The target is a BLUF domain-containing protein from Sphingomonas.

Target sequence: MLERIVYISAAREPQTEESVGRILDVSRSRNAANHITGLLIGGGAWWMQLIEGETDKLEPIWQSIRADPRHDPVVMVQRRAVRQRSFTGWSLQFRDTDDEEFGTLLEELTGSIGDPRLRKQVRRFADVFLKPGTKLPEFGAD

Starting nanobody, numbered sequentially rather than by an antibody scheme: DVQLQESGGGLVQAGGSLRLSCAASGSIDDFLMTGWWRQAPGKEREFVARIVLQESTSLADSVKGRFTISIDSAENTLALQMNRLKPEDTAVYYCFAYGDGDYWGQGTQVTVSS

Nothing here has been measured at the bench: every structure and every effect on binding is a model's prediction.

## Step 1: D100G+D102Q

As a result of D100G+D102Q, predicted affinity holds about steady. Both positions lie in the binder's CDR3. D100 has no stable contact with the target, and glycine there only grazes target F129. D102 skims the target loop from L136 to E138, whereas glutamine rests against P137 and hydrogen bonds to the backbone of L136 and E138.

A neutral amide seems a sensible neighbour for acidic E138, yet the added contacts bring no clear gain. The starting design remains the reference, our best design so far.

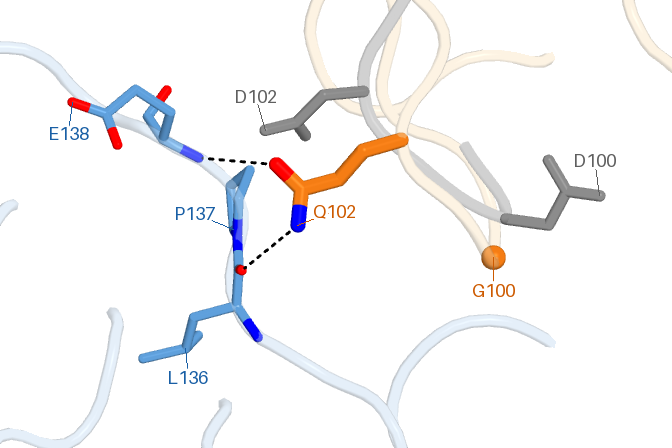
D100G+D102Q near target L136, P137 and E138, with old side chains gray, new ones orange and target residues blue. Only one of the repeated predictions is pictured each time, with dashes for its possible hydrogen bonds; a bond that most other predictions lack is treated as absent in the text.

## Step 2: D30Q+Y98D

With D30Q+Y98D, this binder is predicted to hold the target far more loosely. In the reference, D30 in CDR1 makes a backbone hydrogen bond to target R124. Y98 in CDR3 is much busier: it lies against target W46, F129 and P137, and hydrogen bonds to W46 and the backbone of K135.

The variant has no reliable pose. My suspicion falls on trading a large ring for a short, charged group in hydrophobic surroundings, though we cannot separate the two substitutions. We keep neither.

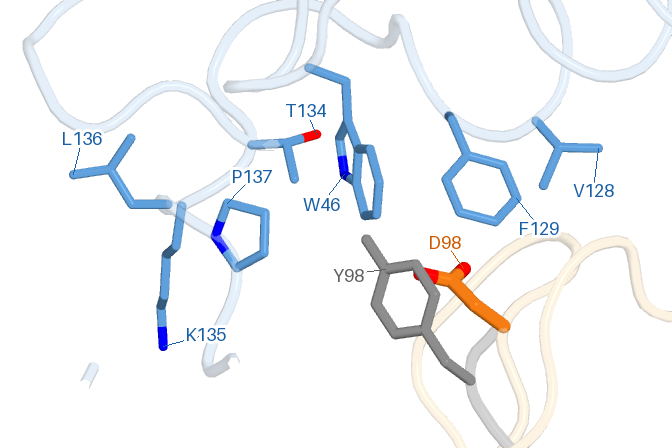
Y98D, with target residues including W46, F129, K135 and P137.

## Step 3: R50G+E55Y+S56H+Y98N

If the binder is given R50G+E55Y+S56H+Y98N, it is expected to bind much worse. In the reference's CDR2, R50 forms a salt bridge with target D142, and E55 forms one with target R117. S56 sits against target V77 and hydrogen bonds to the backbone of M76.

Glycine and tyrosine cannot make those salt bridges, and asparagine at 98 has no ring to offer. The model cannot place this variant with confidence, and any of these losses could be responsible. The reference stands.

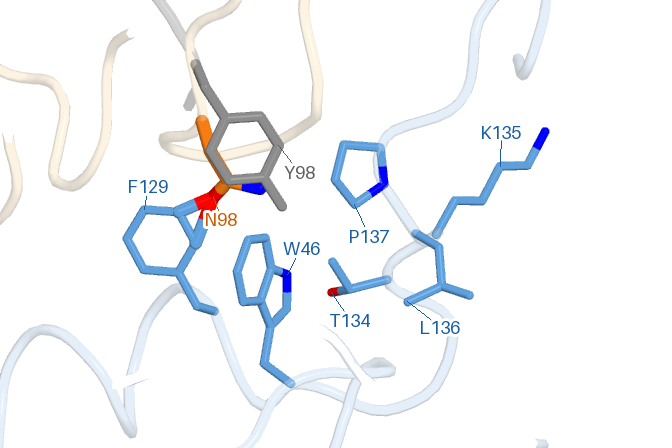
Y98N, with target W46, F129 and the loop from T134 to P137.

## Step 4: F31Y+M33H+S56A+Y98T

F31Y+M33H+S56A+Y98T is worth a look, because it impairs predicted binding. In CDR1, F31 only brushes target R124, but M33 lies against target P137 and F139, a nonpolar surface that may suit histidine less well. Alanine at 56 gives up a hydroxyl, and threonine at 98 gives up the aromatic ring.

Again we have no trustworthy pose, so the blame cannot be divided. None of these substitutions goes forward.

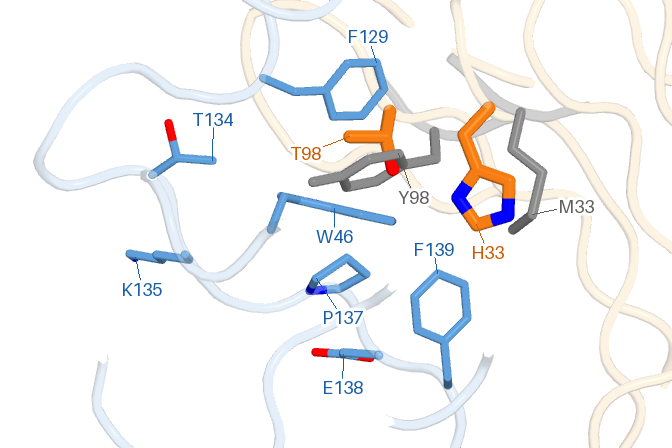
Y98T+M33H, with target residues including W46, F129, P137 and F139.

## Step 5: S58H

Honestly, the S58H mutant looks like a step backward in the prediction. S58, in CDR2, makes only glancing contact with target D142. Histidine could in principle hydrogen bond to that carboxylate, but here the binding pose becomes uncertain. So slight an original contact does not explain the loss. We stay with the reference.

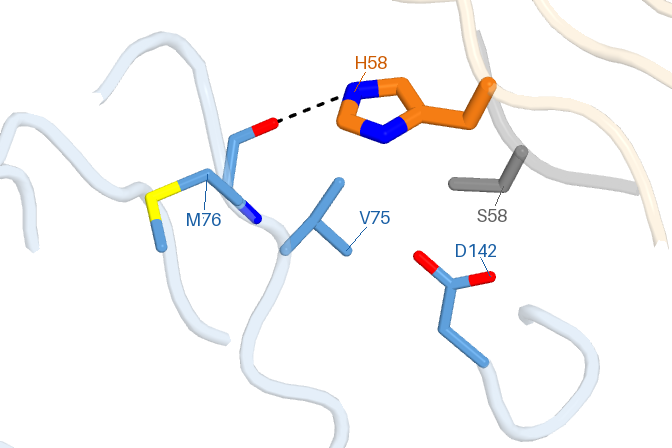
S58H, with target V75, M76 and D142.

## Step 6: F96M

Against the target, the F96M variant is predicted to perform on par with the reference. F96, in CDR3, rests on target P137, while the more flexible methionine just reaches E138. Rings often pack well on proline, but this one appears dispensable, perhaps because binder M33 and Y98 also cover P137. The reference is unchanged.

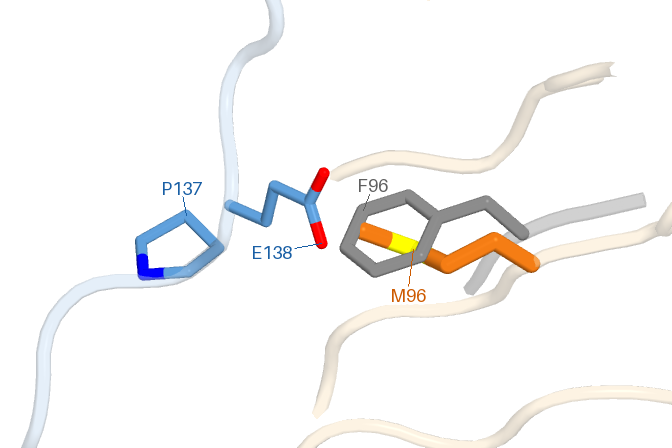
F96M beside target P137 and E138.

## Step 7: L53Y+F96M+D100G+D102Q

As a result of L53Y+F96M+D100G+D102Q, predicted affinity increases sharply. In CDR2, L53 touches target V77 and makes a backbone hydrogen bond to Q121. Tyrosine keeps the V77 contact and loses that bond. In CDR3, M96 and G100 touch the target only lightly, while Q102 lies on P137 and hydrogen bonds to the backbone of E138.

You have seen the CDR3 substitutions make little difference in steps 1 and 6, so it is tempting to credit tyrosine's broader nonpolar face. But L53Y is not tested alone, the substitutions may cooperate, and the contacts do not account for so large a gain. All four enter the new reference.

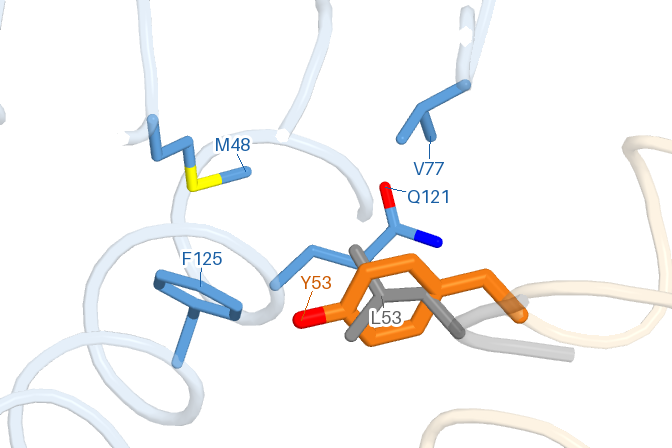
L53Y, with target M48, V77, Q121 and F125.

## Step 8: M33I+E55S+M96F+Y98W

With M33I+E55S+M96F+Y98W, modelled binding is far looser. E55 by now only grazes target V77, and M96F restores a residue that was tolerated earlier. The likelier culprits are branched isoleucine, replacing the methionine against target P137 and F139, and tryptophan, which is bulkier than Y98 and lacks its hydroxyl.

Without a dependable pose, that remains an inference. We keep the step 7 reference.

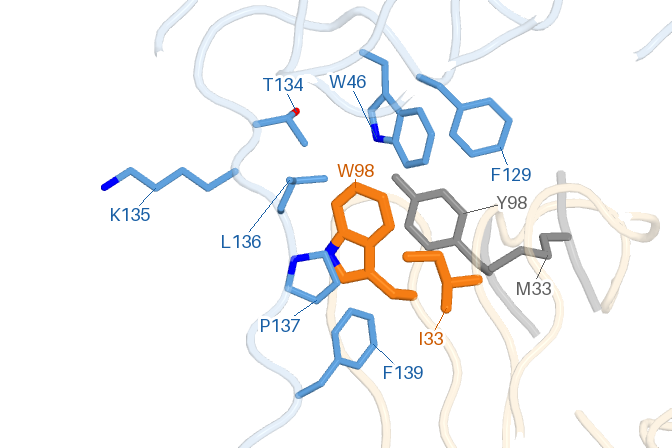
Y98W+M33I, with target residues including W46, F129, P137 and F139.

## Step 9: S56D+S58H

Give the binder S56D+S58H, and it is predicted to bind better. In the current reference, neither CDR2 serine has a lasting contact with the target. Now D56 sits against target V75, and H58 both leans on target D142 and hydrogen bonds to it.

Recall that S58H alone was unfavorable in the starting design. Its effect may depend on D56 or on the step 7 substitutions, or D56 may supply the gain by itself. The pair goes forward together into a new reference.

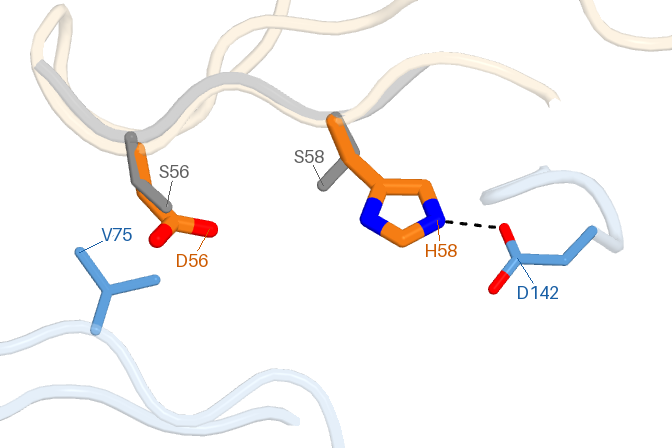
S56D+S58H near target V75 and D142, with the old binder laid onto the new pose.

## Step 10: D30L+L32Y+Y53W+D56N

D30L+L32Y+Y53W+D56N is worth a look, because it severely impairs predicted binding. Position 30 skims target R124 either way. L32, in CDR1, nestles among target I8, W46, F125 and F129, but tyrosine retains only the phenylalanines. At 53, tyrosine currently touches target I8 and V77; tryptophan leaves I8 and spreads across M48, V77, Q121, V122 and F125. N56 exchanges the V75 contact for a hydrogen bond to the backbone of target M76.

So a longer list of neighbours, as W53 has, is no guarantee. Plausibly the larger rings keep the binder from settling against I8 and W46, though no substitution is isolated. The reference stays.

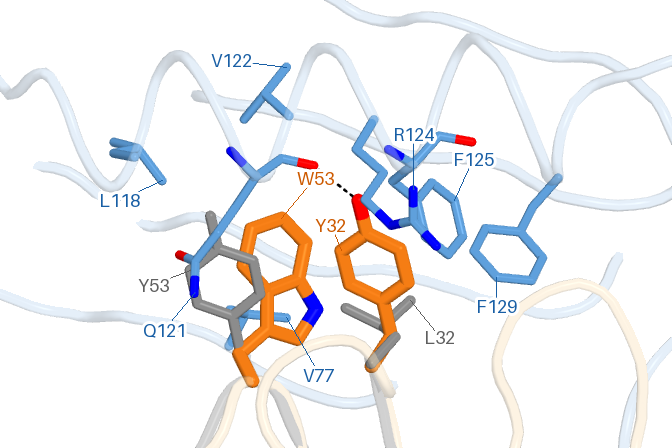
Y53W+L32Y, with target residues including V77, Q121, F125 and F129, and the old binder laid onto the new pose.

## Step 11: Q102K

Honestly, the Q102K mutant looks like a major setback for predicted binding. You might expect lysine to pair with target E138. But Q102 hydrogen bonds to that residue's backbone while lying on P137, and with lysine the model finds no convincing pose.

This is a single substitution, so the loss belongs to it. Aspartate was tolerated here in an earlier design, which suggests that lysine's length or positive charge is the trouble, beyond any lost hydrogen bond. We keep Q102.

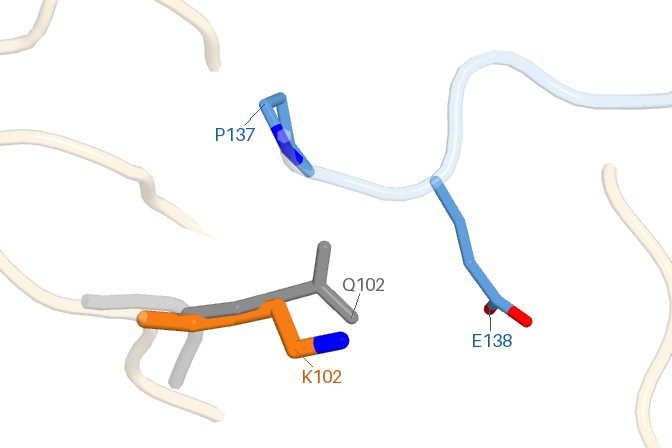
Q102K beside target P137 and E138.

## Step 12: D30S+R50H+Y98F+G100N

Against the target, the D30S+R50H+Y98F+G100N variant is expected to perform far worse than the reference. D30 and G100 have only marginal contacts. R50 now lies against target F139 and hydrogen bonds to its backbone, which shorter histidine may not reach. Phenylalanine at 98 keeps the ring but lacks the hydroxyl that can bond to target W46 and K135.

No pose is reliable enough to tell us which loss matters. Every variant replacing Y98 has fared worse, but always with other substitutions alongside. The reference holds.

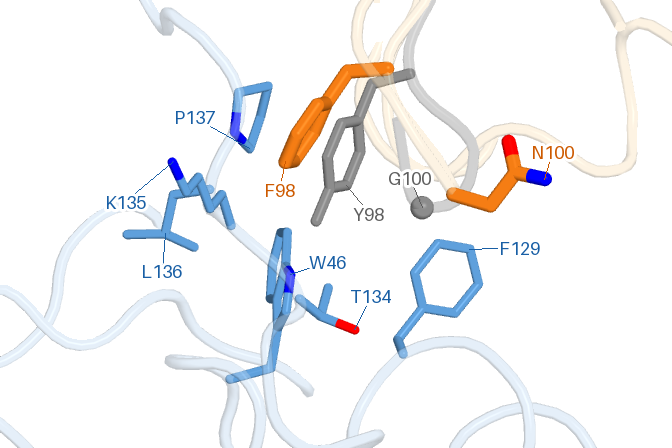
Y98F+G100N, with target residues including W46, F129, K135 and P137, and the variant laid onto the earlier design's pose.

## Step 13: D56Y

As a result of D56Y, predicted affinity drops steeply. D56 sits against target V75. Tyrosine instead rests on V77 and hydrogen bonds to its backbone, which sounds perfectly respectable, so the contacts alone do not explain the drop. Perhaps the bulky ring shifts how CDR2 meets this target strand. D56 stays.

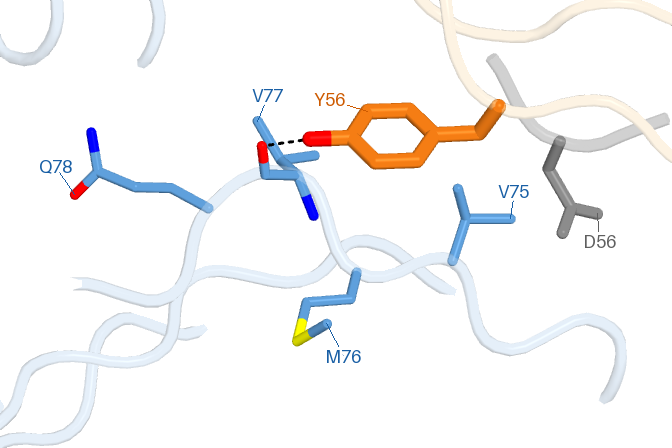
D56Y, with target V75, M76, V77 and Q78.

## Step 14: V52M

With V52M, this binder is predicted to hold the target more tightly. In CDR2, V52 reaches only target V75. Methionine keeps that contact and extends to W46 and F139.

A longer, flexible, sulfur-containing side chain sits well against aromatic rings, and it probably fills space that valine leaves open. This gain belongs to a single substitution, and the variant becomes the reference.

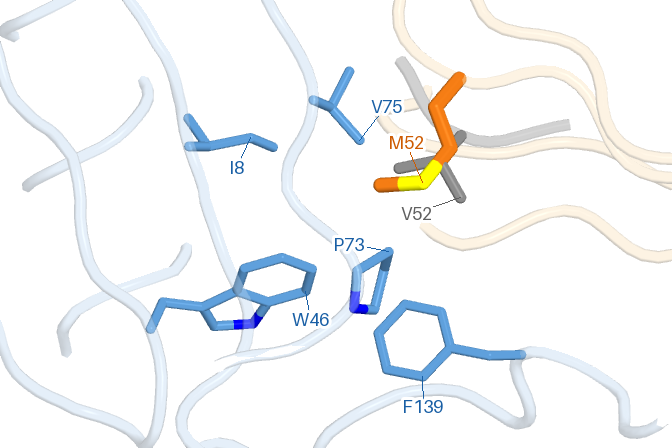
V52M, with target I8, W46, P73, V75 and F139.

## Step 15: L59V

If the binder is given L59V, it is expected to bind about as it did before. Leucine and valine at this CDR2 position both just skim target D142. Nearby, binder H58 regains a hydrogen bond to D142 that the current reference lacks, without a clear benefit. We leave L59 in place.

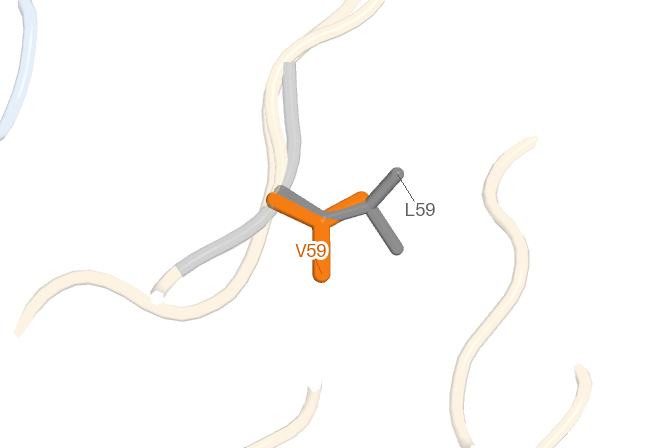
L59V, with no target residue close enough to be drawn.

## The resulting design

The best design is the step 14 reference, carrying V52M+L53Y+S56D+S58H+F96M+D100G+D102Q. It is predicted to bind far better than the start, with a confidently modelled interface.

Final sequence: DVQLQESGGGLVQAGGSLRLSCAASGSIDDFLMTGWWRQAPGKEREFVARIMYQEDTHLADSVKGRFTISIDSAENTLALQMNRLKPEDTAVYYCMAYGGGQYWGQGTQVTVSS

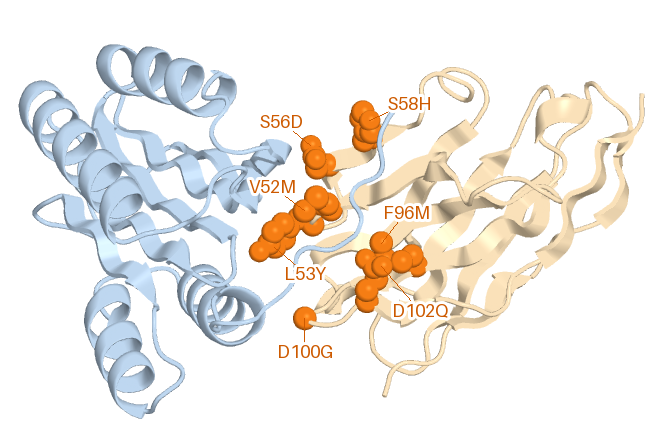
The whole final complex, with the target pale blue, the binder pale orange and side chains that differ from the start as orange spheres.

So what does this target want? The predictions favor well-fitted nonpolar side chains over its I8, W46, V75, V77, F125 and F129. The binder supplies leucine at 32, methionine at 52 and tyrosine at 53, with the clearest individual evidence for M52. Tyrosine at 98 joins that surface to the target's C-terminal loop, offering both a ring and a hydrogen-bonding hydroxyl.

Along that loop, the favored design puts M33 against target P137 and F139, uses R50 and Q102 for hydrogen bonds to the backbone, and pairs framework R45 with target E138. Aspartate at 56 and histidine at 58 are favored as a pair, while positions 59 and 96 tolerate the nonpolar swaps we tried.

The predictions argue against lysine at 102 and tyrosine at 56. Less directly, since these substitutions came in groups, they also discourage replacing Y98, M33 or R50, or enlarging the side chains at 32 and 53 beyond leucine and tyrosine.